Substitutions in a nanobody against ribosomal protein uS15

The target is small ribosomal subunit protein uS15 from Thermus thermophilus.

Target sequence: PITKEEKQKVIQEFARFPGDTGSTEVQVALLTLRINRLSEHLKVHKKDHHSHRGLLMMVGQRRRLLRYLQREDPERYRALIEKLGIRG

Starting nanobody, numbered sequentially along the chain: QVQLQESGGGLVQPGGSLRLSCAASGFISTLSYMNWVRQAPGEGREWVSSINRLNGNTYYADSVKGRFTIARDNVKNTLYLLMDSLKSDDTAVYYCARGFDPDFDEAEPFGSWGQGTQVTVSS

Modelled complex:
């Protein structure tokens, strides 16, 4: 399970200002943490179709947030995908 | 931008050992996984091993479990793959890759790749 400490570390790394818990960057980062942890689970539990469905839904949600950011602020979008290691 | 460079490949006899290195330049987020992926001649890419930078957990493909060890040096920003008990089936170009790419409709599952290092296991 994802710990409070892990979430806080991710928030601090992606926050745009002290106390930022809701910016697109933070939302994408927290969703990426969840996506990554579920992907780890699926590498071990390959036939867990419930979790696989959840993974696909979260990936879609993250894609929508990224497209929103790309439209609103391309420079922030580019910085975020480079930081996450995702192809632009 | 993060740049990845593999080294340490070579020719080795069956049963031998090699240590691959991947030097990373640039910042790597705690959310990034570091991965080893290989591609044998005429084959698709095969995931080999991953390490979670946030918690240090390691993961291995069944084909290499017990023989390969992934490790990371946080200070040098370097990823390693220790390969023991090498077999001819391990012959491939080995790539270091950053992150998970969860977009299942895209051809590439990872965001950044190194240039690869050739490992050849033959008599």
């Amino acid at each position: 399970p994802i710990t409070k400490e892990e979430k806080q570390k991710v928030i601090q790394e992606f926050a745009r200002f002290p106390g930022d818990t809701g910016s697109t960057e933070v939302q994408v980062a927290l969703l990426t943490l969840r996506i990554n942890r579920l992907s780890e689970h699926l590498k071990v539990h390959k036939k867990d179709h419930h979790s696989h469905r959840g993974l696909l839904m979260m990936v879609g949600q993250r894609r929508r947030l990224l497209r929103y950011l790309q439209r609103e602020d391309p420079e922030r979008y580019r910085a975020l995908i480079e930081k996450l290691g995702i192809r632009g | 931008q993060v740049q990845l460079q593999e080294s340490g490949g070579g020719l080795v006899q069956p049963g031998g050992s090699l240590r691959l290195s991947c030097a990373a330049s640039g910042f790597i987020s705690t959310l990034s996984y570091m991965n080893w992926v290989r591609q044998a001649p005429g084959e698709g890419r095969e995931w080999v091993s991953s390490i979670n930078r946030l918690n240090g957990n390691t993961y291995y493909a069944d084909s290499v479990k017990g023989r390969f060890t992934i490790a990371r040096d946080n200070v040098k920003n370097t990823l390693y793959l220790l390969m023991d008990s090498l077999k001819s089936d391990d012959t491939a170009v080995y790539y270091c890759a950053r992150g998970f790419d969860p977009d299942f409709d895209e051809a590439e599952p990872f965001g950044s790749w190194g240039q690869g290092t050739q490992v050849t296991v033959s008599s």

All structures here are predicted, and the outcomes are computed from them rather than measured.

Thr30→Val + Asp101→Thr gives a large predicted gain and becomes the parent sequence. In CDR1, Val30 gives up threonine's side-chain hydrogen bond to target Glu13, keeps the backbone one, and packs against target Val10 and Glu13. In CDR3, Thr101 grazes target Asn36, where aspartate had no steady contact. The pose shifts, bringing binder Leu54 onto target Val10 and Leu33. Better nonpolar packing may explain the gain, though neither substitution is tested alone.

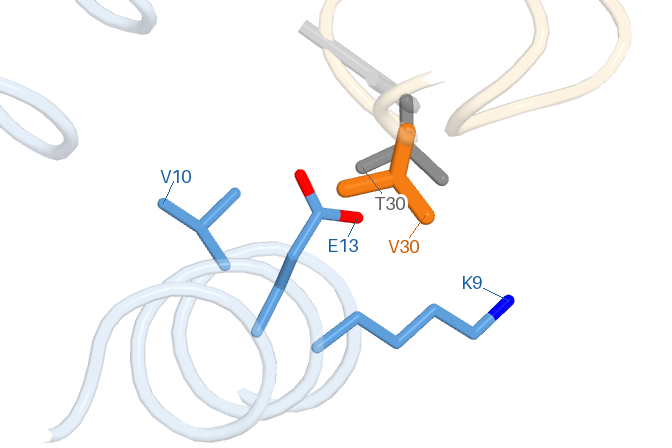
Thr30→Val beside target Lys9, Val10 and Glu13, with the old side chain gray, the new one orange and target residues blue. These views use one predicted model apiece and draw its polar contacts as dashes; a bond that most other predictions lack is treated as absent in the text.

Leu54→Ile + Asn55→Asp + Phe100→Ser scores level with the parent sequence and is not kept. Ile54 loses target Val10 but makes a backbone hydrogen bond to Lys9. Asp55 forms a salt bridge with target Arg37 while sitting near the like charges of Glu6 and Glu40. Ser100 trades packing against target Leu84 for a hydrogen bond to the Gly85 backbone. These exchanges may cancel out.

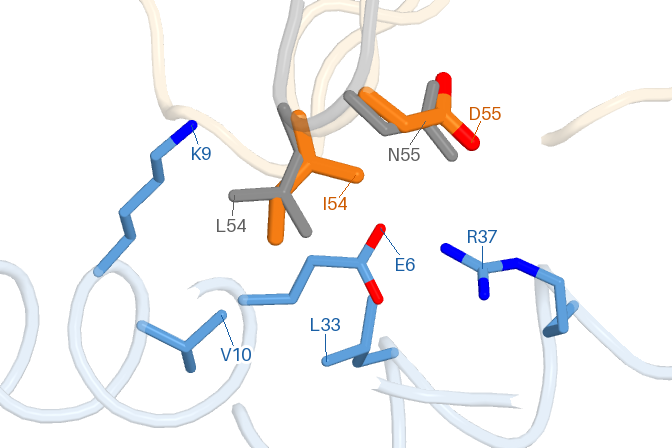
Leu54→Ile + Asn55→Asp near target Glu6, Lys9 and Arg37.

Asn52→Ser + Phe100→Ala + Glu108→Gly ranks lower. Ala100 still contacts target Asn36 and Gly85 but no longer reaches Leu84, and binder Leu54 comes off target Leu33. Binder positions 52 and 108 make little or no contact either way. Lost packing could contribute, but no single substitution can be blamed.

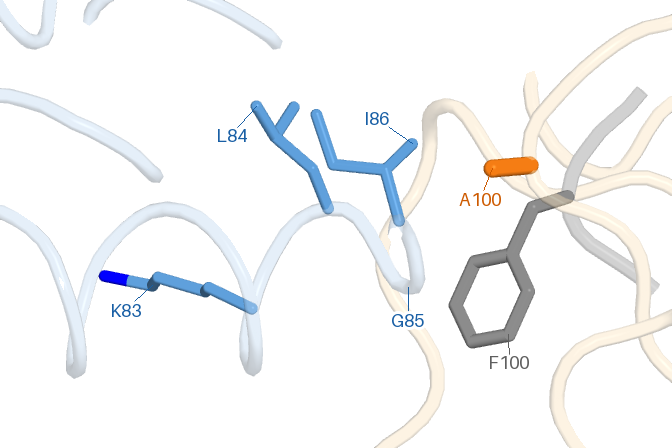
Phe100→Ala beside target Leu84 and Gly85.

Val30→Lys + Tyr33→Ser + Leu54→Ser brings a large predicted loss. No reliable pose emerges, so the new contacts are unknown. The old side chains covered the target's Val10 and Leu33 patch and its Glu40, and a lysine and two small serines probably cannot replace that packing.

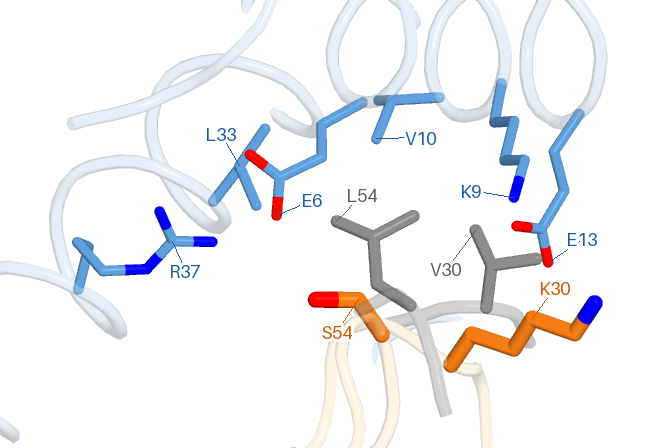
Leu54→Ser + Val30→Lys with target Val10, Glu13 and Leu33.

Arg53→Leu + Leu54→Ile + Phe100→Ala is predicted to improve binding, and all three are carried forward. Ile54 exchanges contact with target Val10 for a backbone hydrogen bond to Lys9, while Ala100 retains only target Gly85. Binder position 53 has no steady contact before or after. Ile54 and Ala100 each appeared earlier without a gain, so context seems to matter, and the contacts do not fully explain the result.

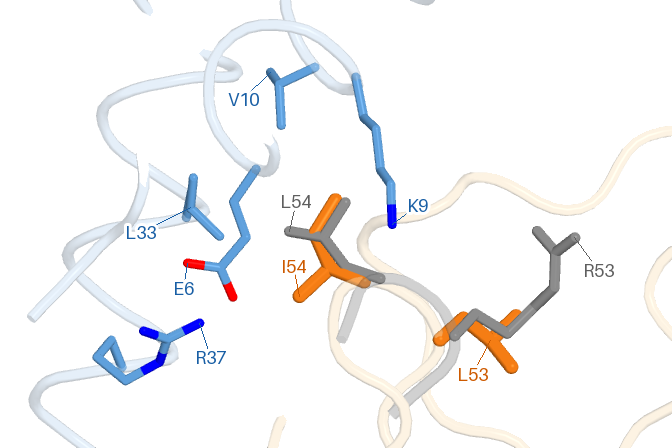
Leu54→Ile + Arg53→Leu with target Glu6, Lys9 and Leu33.

Ser29→His + Asn52→Arg + Thr101→Leu scores far below the new parent sequence and cannot be placed on the target with confidence. Binder Ser29 and Asn52 had hydrogen-bonded to target Glu13 and Glu40 respectively, and Thr101 lay at the edge of target Asn36. All three replacements are larger, so crowding is one possible cause.

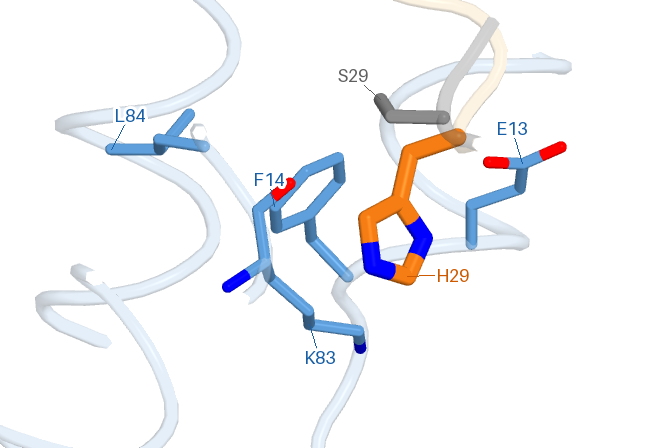
Ser29→His with target Glu13, Phe14 and Lys83.

Asn55→Asp + Pro102→His is predicted to impair binding. Asp55 again pairs with target Arg37 at the cost of approaching Glu6 and Glu40. Binder Pro102 lay against target Asn36, Ser39 and Glu40, whereas histidine contacts only Lys43. Charge repulsion and the loss of proline's compact fit may outweigh a new salt bridge from binder Arg98 to target Glu82.

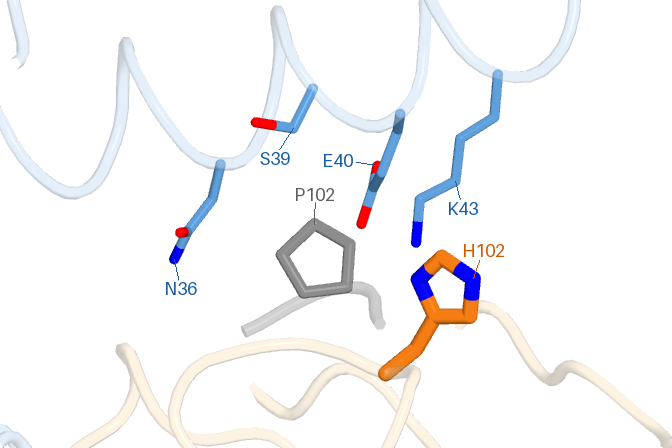
Pro102→His beside target Asn36, Ser39, Glu40 and Lys43.

With Asn52→Ser + Asn55→Ser + Asp105→Gly, the ranking hardly moves and the parent sequence stays. The binder loses Asn52's hydrogen bond to target Glu40 and Asp105's salt bridge to target Lys43, while position 55 remains peripheral. Those links look dispensable, or are offset by new ones such as Ala100's backbone hydrogen bond to target Asn36.

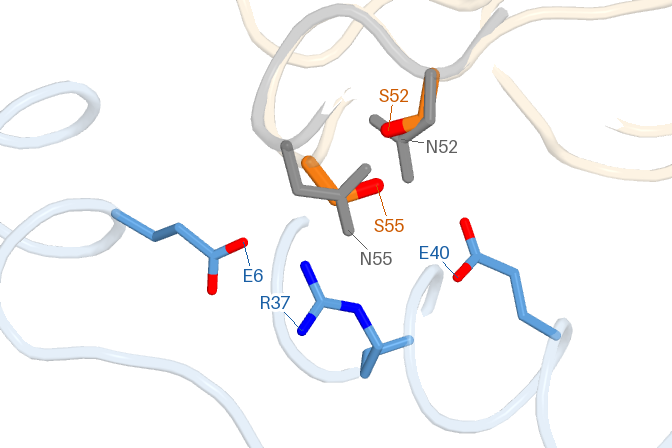
Asn55→Ser + Asn52→Ser near target Glu6, Arg37 and Glu40.

Phe27→Arg + Tyr33→Thr + Pro102→Asn ranks far lower. Phe27 rested on target Glu13 and Lys83, but arginine only brushes Glu13. Thr33 loses tyrosine's hold on target Asn36 and Glu40, and Asn102 ends up at a different site, against target Val59 and Arg62. Removing three rings at once probably strips away too much fitted surface.

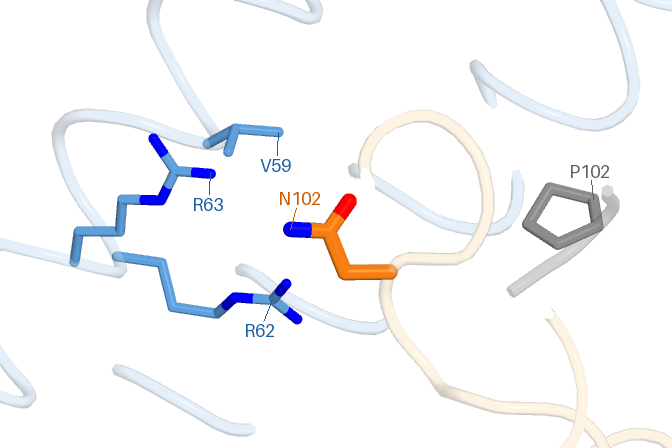
Pro102→Asn near target Val59, Arg62 and Arg63, with the old binder laid onto the new pose.

Val30→Ile + Asn55→Ser + Asn57→Thr is roughly neutral and is not adopted. Ile30 keeps the backbone hydrogen bond to target Glu13 and adds packing on Lys9 and Glu13, but binder Ile54 loses its contacts with that lysine. Binder positions 55 and 57 remain marginal. Position 30 apparently tolerates a slightly larger branched, nonpolar side chain.

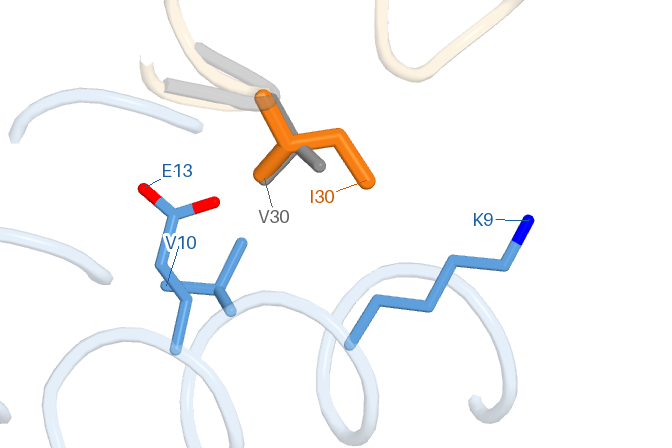
Val30→Ile beside target Lys9, Val10 and Glu13.

Ser29→Glu + Tyr33→Leu + Ile54→Tyr scores below the parent sequence. Glu29 loses serine's hydrogen bond to target Glu13, plausibly through charge repulsion. The new leucine still packs against target Asn36 and Glu40 but has no hydroxyl to bond with the latter. Tyr54 loses target Leu33, and in the shifted pose binder Phe27 also leaves its partners.

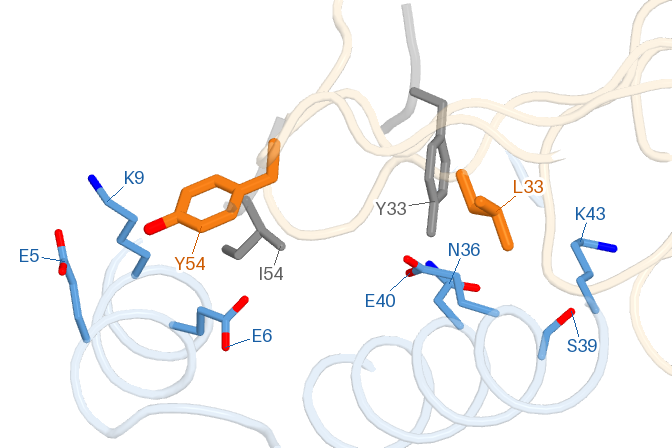
Ile54→Tyr + Tyr33→Leu with target Glu6, Lys9, Asn36 and Glu40.

A large predicted loss follows Ile54→Leu + Asn55→Gly + Ala100→Phe. Leu54 keeps isoleucine's packing partners but drops the backbone hydrogen bond to target Lys9, while Phe100 regains target Asn36 and Leu84. Gly55, like the asparagine before it, makes little contact. Glycine might loosen CDR2, but the contacts do not account for so large a drop.

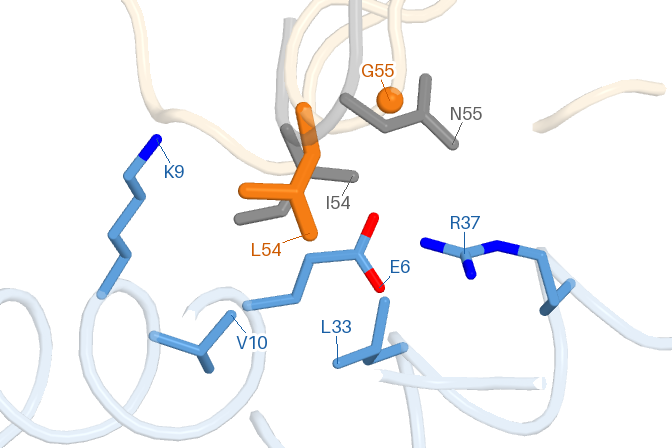
Ile54→Leu + Asn55→Gly near target Glu6, Lys9 and Leu33.

Asn52→Ser + Glu106→Asn + Pro109→Leu ranks slightly higher and becomes the parent sequence. Ser52 gives up the hydrogen bond to target Glu40, and binder positions 106 and 109 have no steady contact before or after. The small benefit may be indirect, since binder Val30 regains packing on target Glu13 and binder Ala100 gains a backbone hydrogen bond to target Asn36.

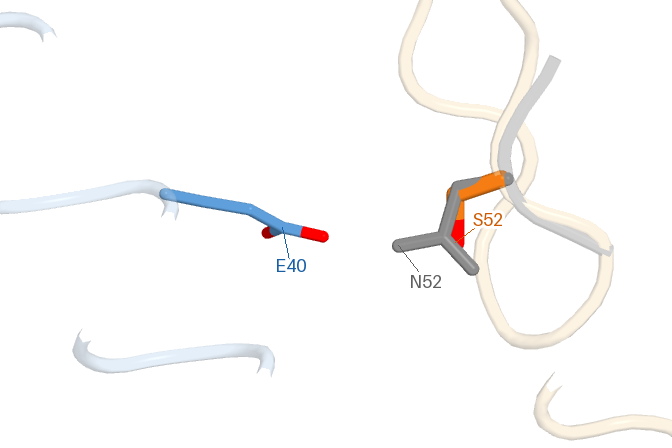
Asn52→Ser with target Glu40.

Asn55→Ser + Glu108→Gly gives a predicted loss. In this parent sequence Asn55 hydrogen-bonds to target Glu6, which serine only skims, and the mutant also loses Val30's packing on target Val10 and Glu13. Ser55 may have been tolerated earlier because there was no such bond to lose. Binder position 108 makes no steady contact, though glycine there could affect the loop.

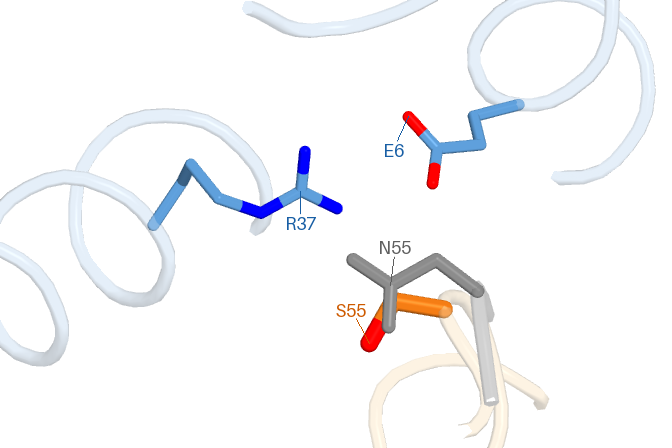
Asn55→Ser beside target Glu6 and Arg37.

Ser29→His + Tyr33→Asp is predicted to impair binding severely. His29 keeps a hydrogen bond to target Glu13 and adds packing on Phe14 and Lys83, but the pose shifts and binder Phe27 loses its contacts. Asp33 puts a negative charge beside target Glu40, where tyrosine had packed and hydrogen-bonded, which is probably unfavorable.

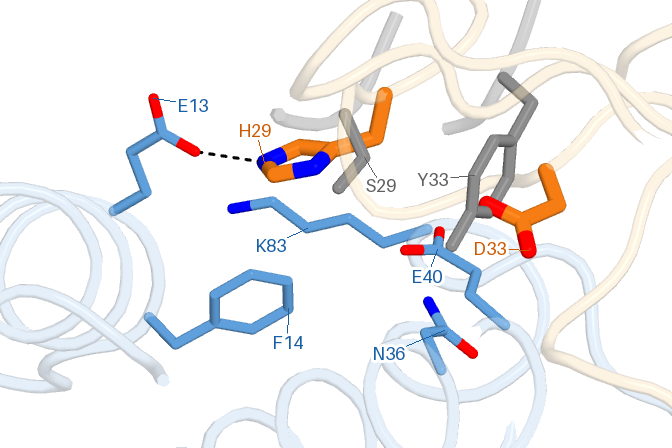
Ser29→His + Tyr33→Asp with target Glu13, Phe14, Glu40 and Lys83.

Ser29→Lys + Tyr33→Ser also scores far below the parent sequence. Lys29 loses the bond to target Glu13 despite its complementary charge. Ser33 hydrogen-bonds to target Glu40 and Lys43 but lacks the ring's packing, and the pose moves, pulling binder Phe27 off its site. Polar bonds alone seem unable to replace the original fit.

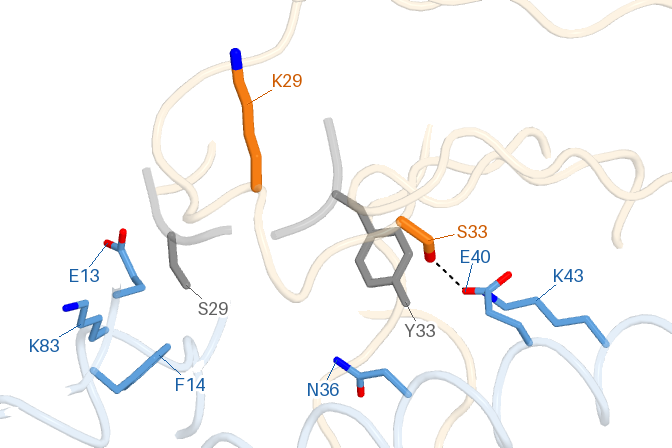
Tyr33→Ser + Ser29→Lys with target Glu13, Asn36, Glu40 and Lys43.

The best design overall carries Thr30→Val + Asn52→Ser + Arg53→Leu + Leu54→Ile + Phe100→Ala + Asp101→Thr + Glu106→Asn + Pro109→Leu. It ranks far higher than the start and has a confidently predicted interface.

Final sequence: QVQLQESGGGLVQPGGSLRLSCAASGFISVLSYMNWVRQAPGEGREWVSSISLINGNTYYADSVKGRFTIARDNVKNTLYLLMDSLKSDDTAVYYCARGATPDFDNAELFGSWGQGTQVTVSS

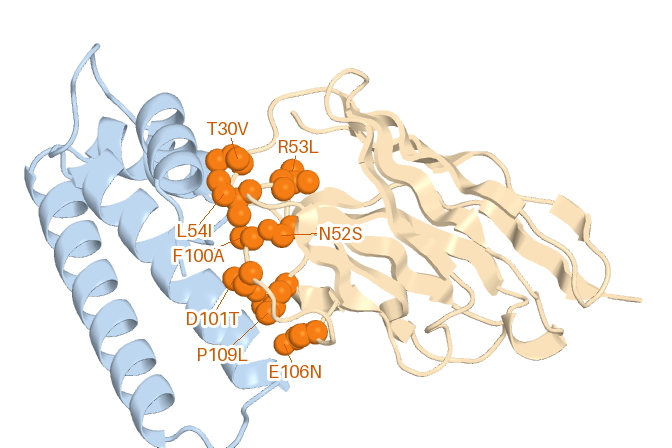
The final complex, with the target pale blue, the binder pale orange and side chains that differ from the start as orange spheres.

The predictions favor a binder that covers this target's helices with nonpolar side chains, supported by hydrogen bonds from uncharged groups. In CDR1, that means Phe27 against target Glu13 and Lys83, a small Ser29 bonding to target Glu13, valine or isoleucine at position 30, and Leu31 on the target patch around Val10, Phe14 and Leu33. Binder Tyr33 supplies both a ring and a hydroxyl at target Asn36 and Glu40. In CDR2, they favor a branched Ile54 against target Lys9 and Leu33, with a neutral Asn55 at target Glu6. In CDR3, alanine suffices at position 100, and Pro102 fits against target Asn36, Ser39 and Glu40.

They disfavor mutants that replace binder Tyr33 or Pro102, put bulky or charged residues at position 29, or put lysine at 30, and acidic side chains near target Glu6 and Glu40 bring no gain. Because the substitutions always come in combinations, each of these preferences is an inference.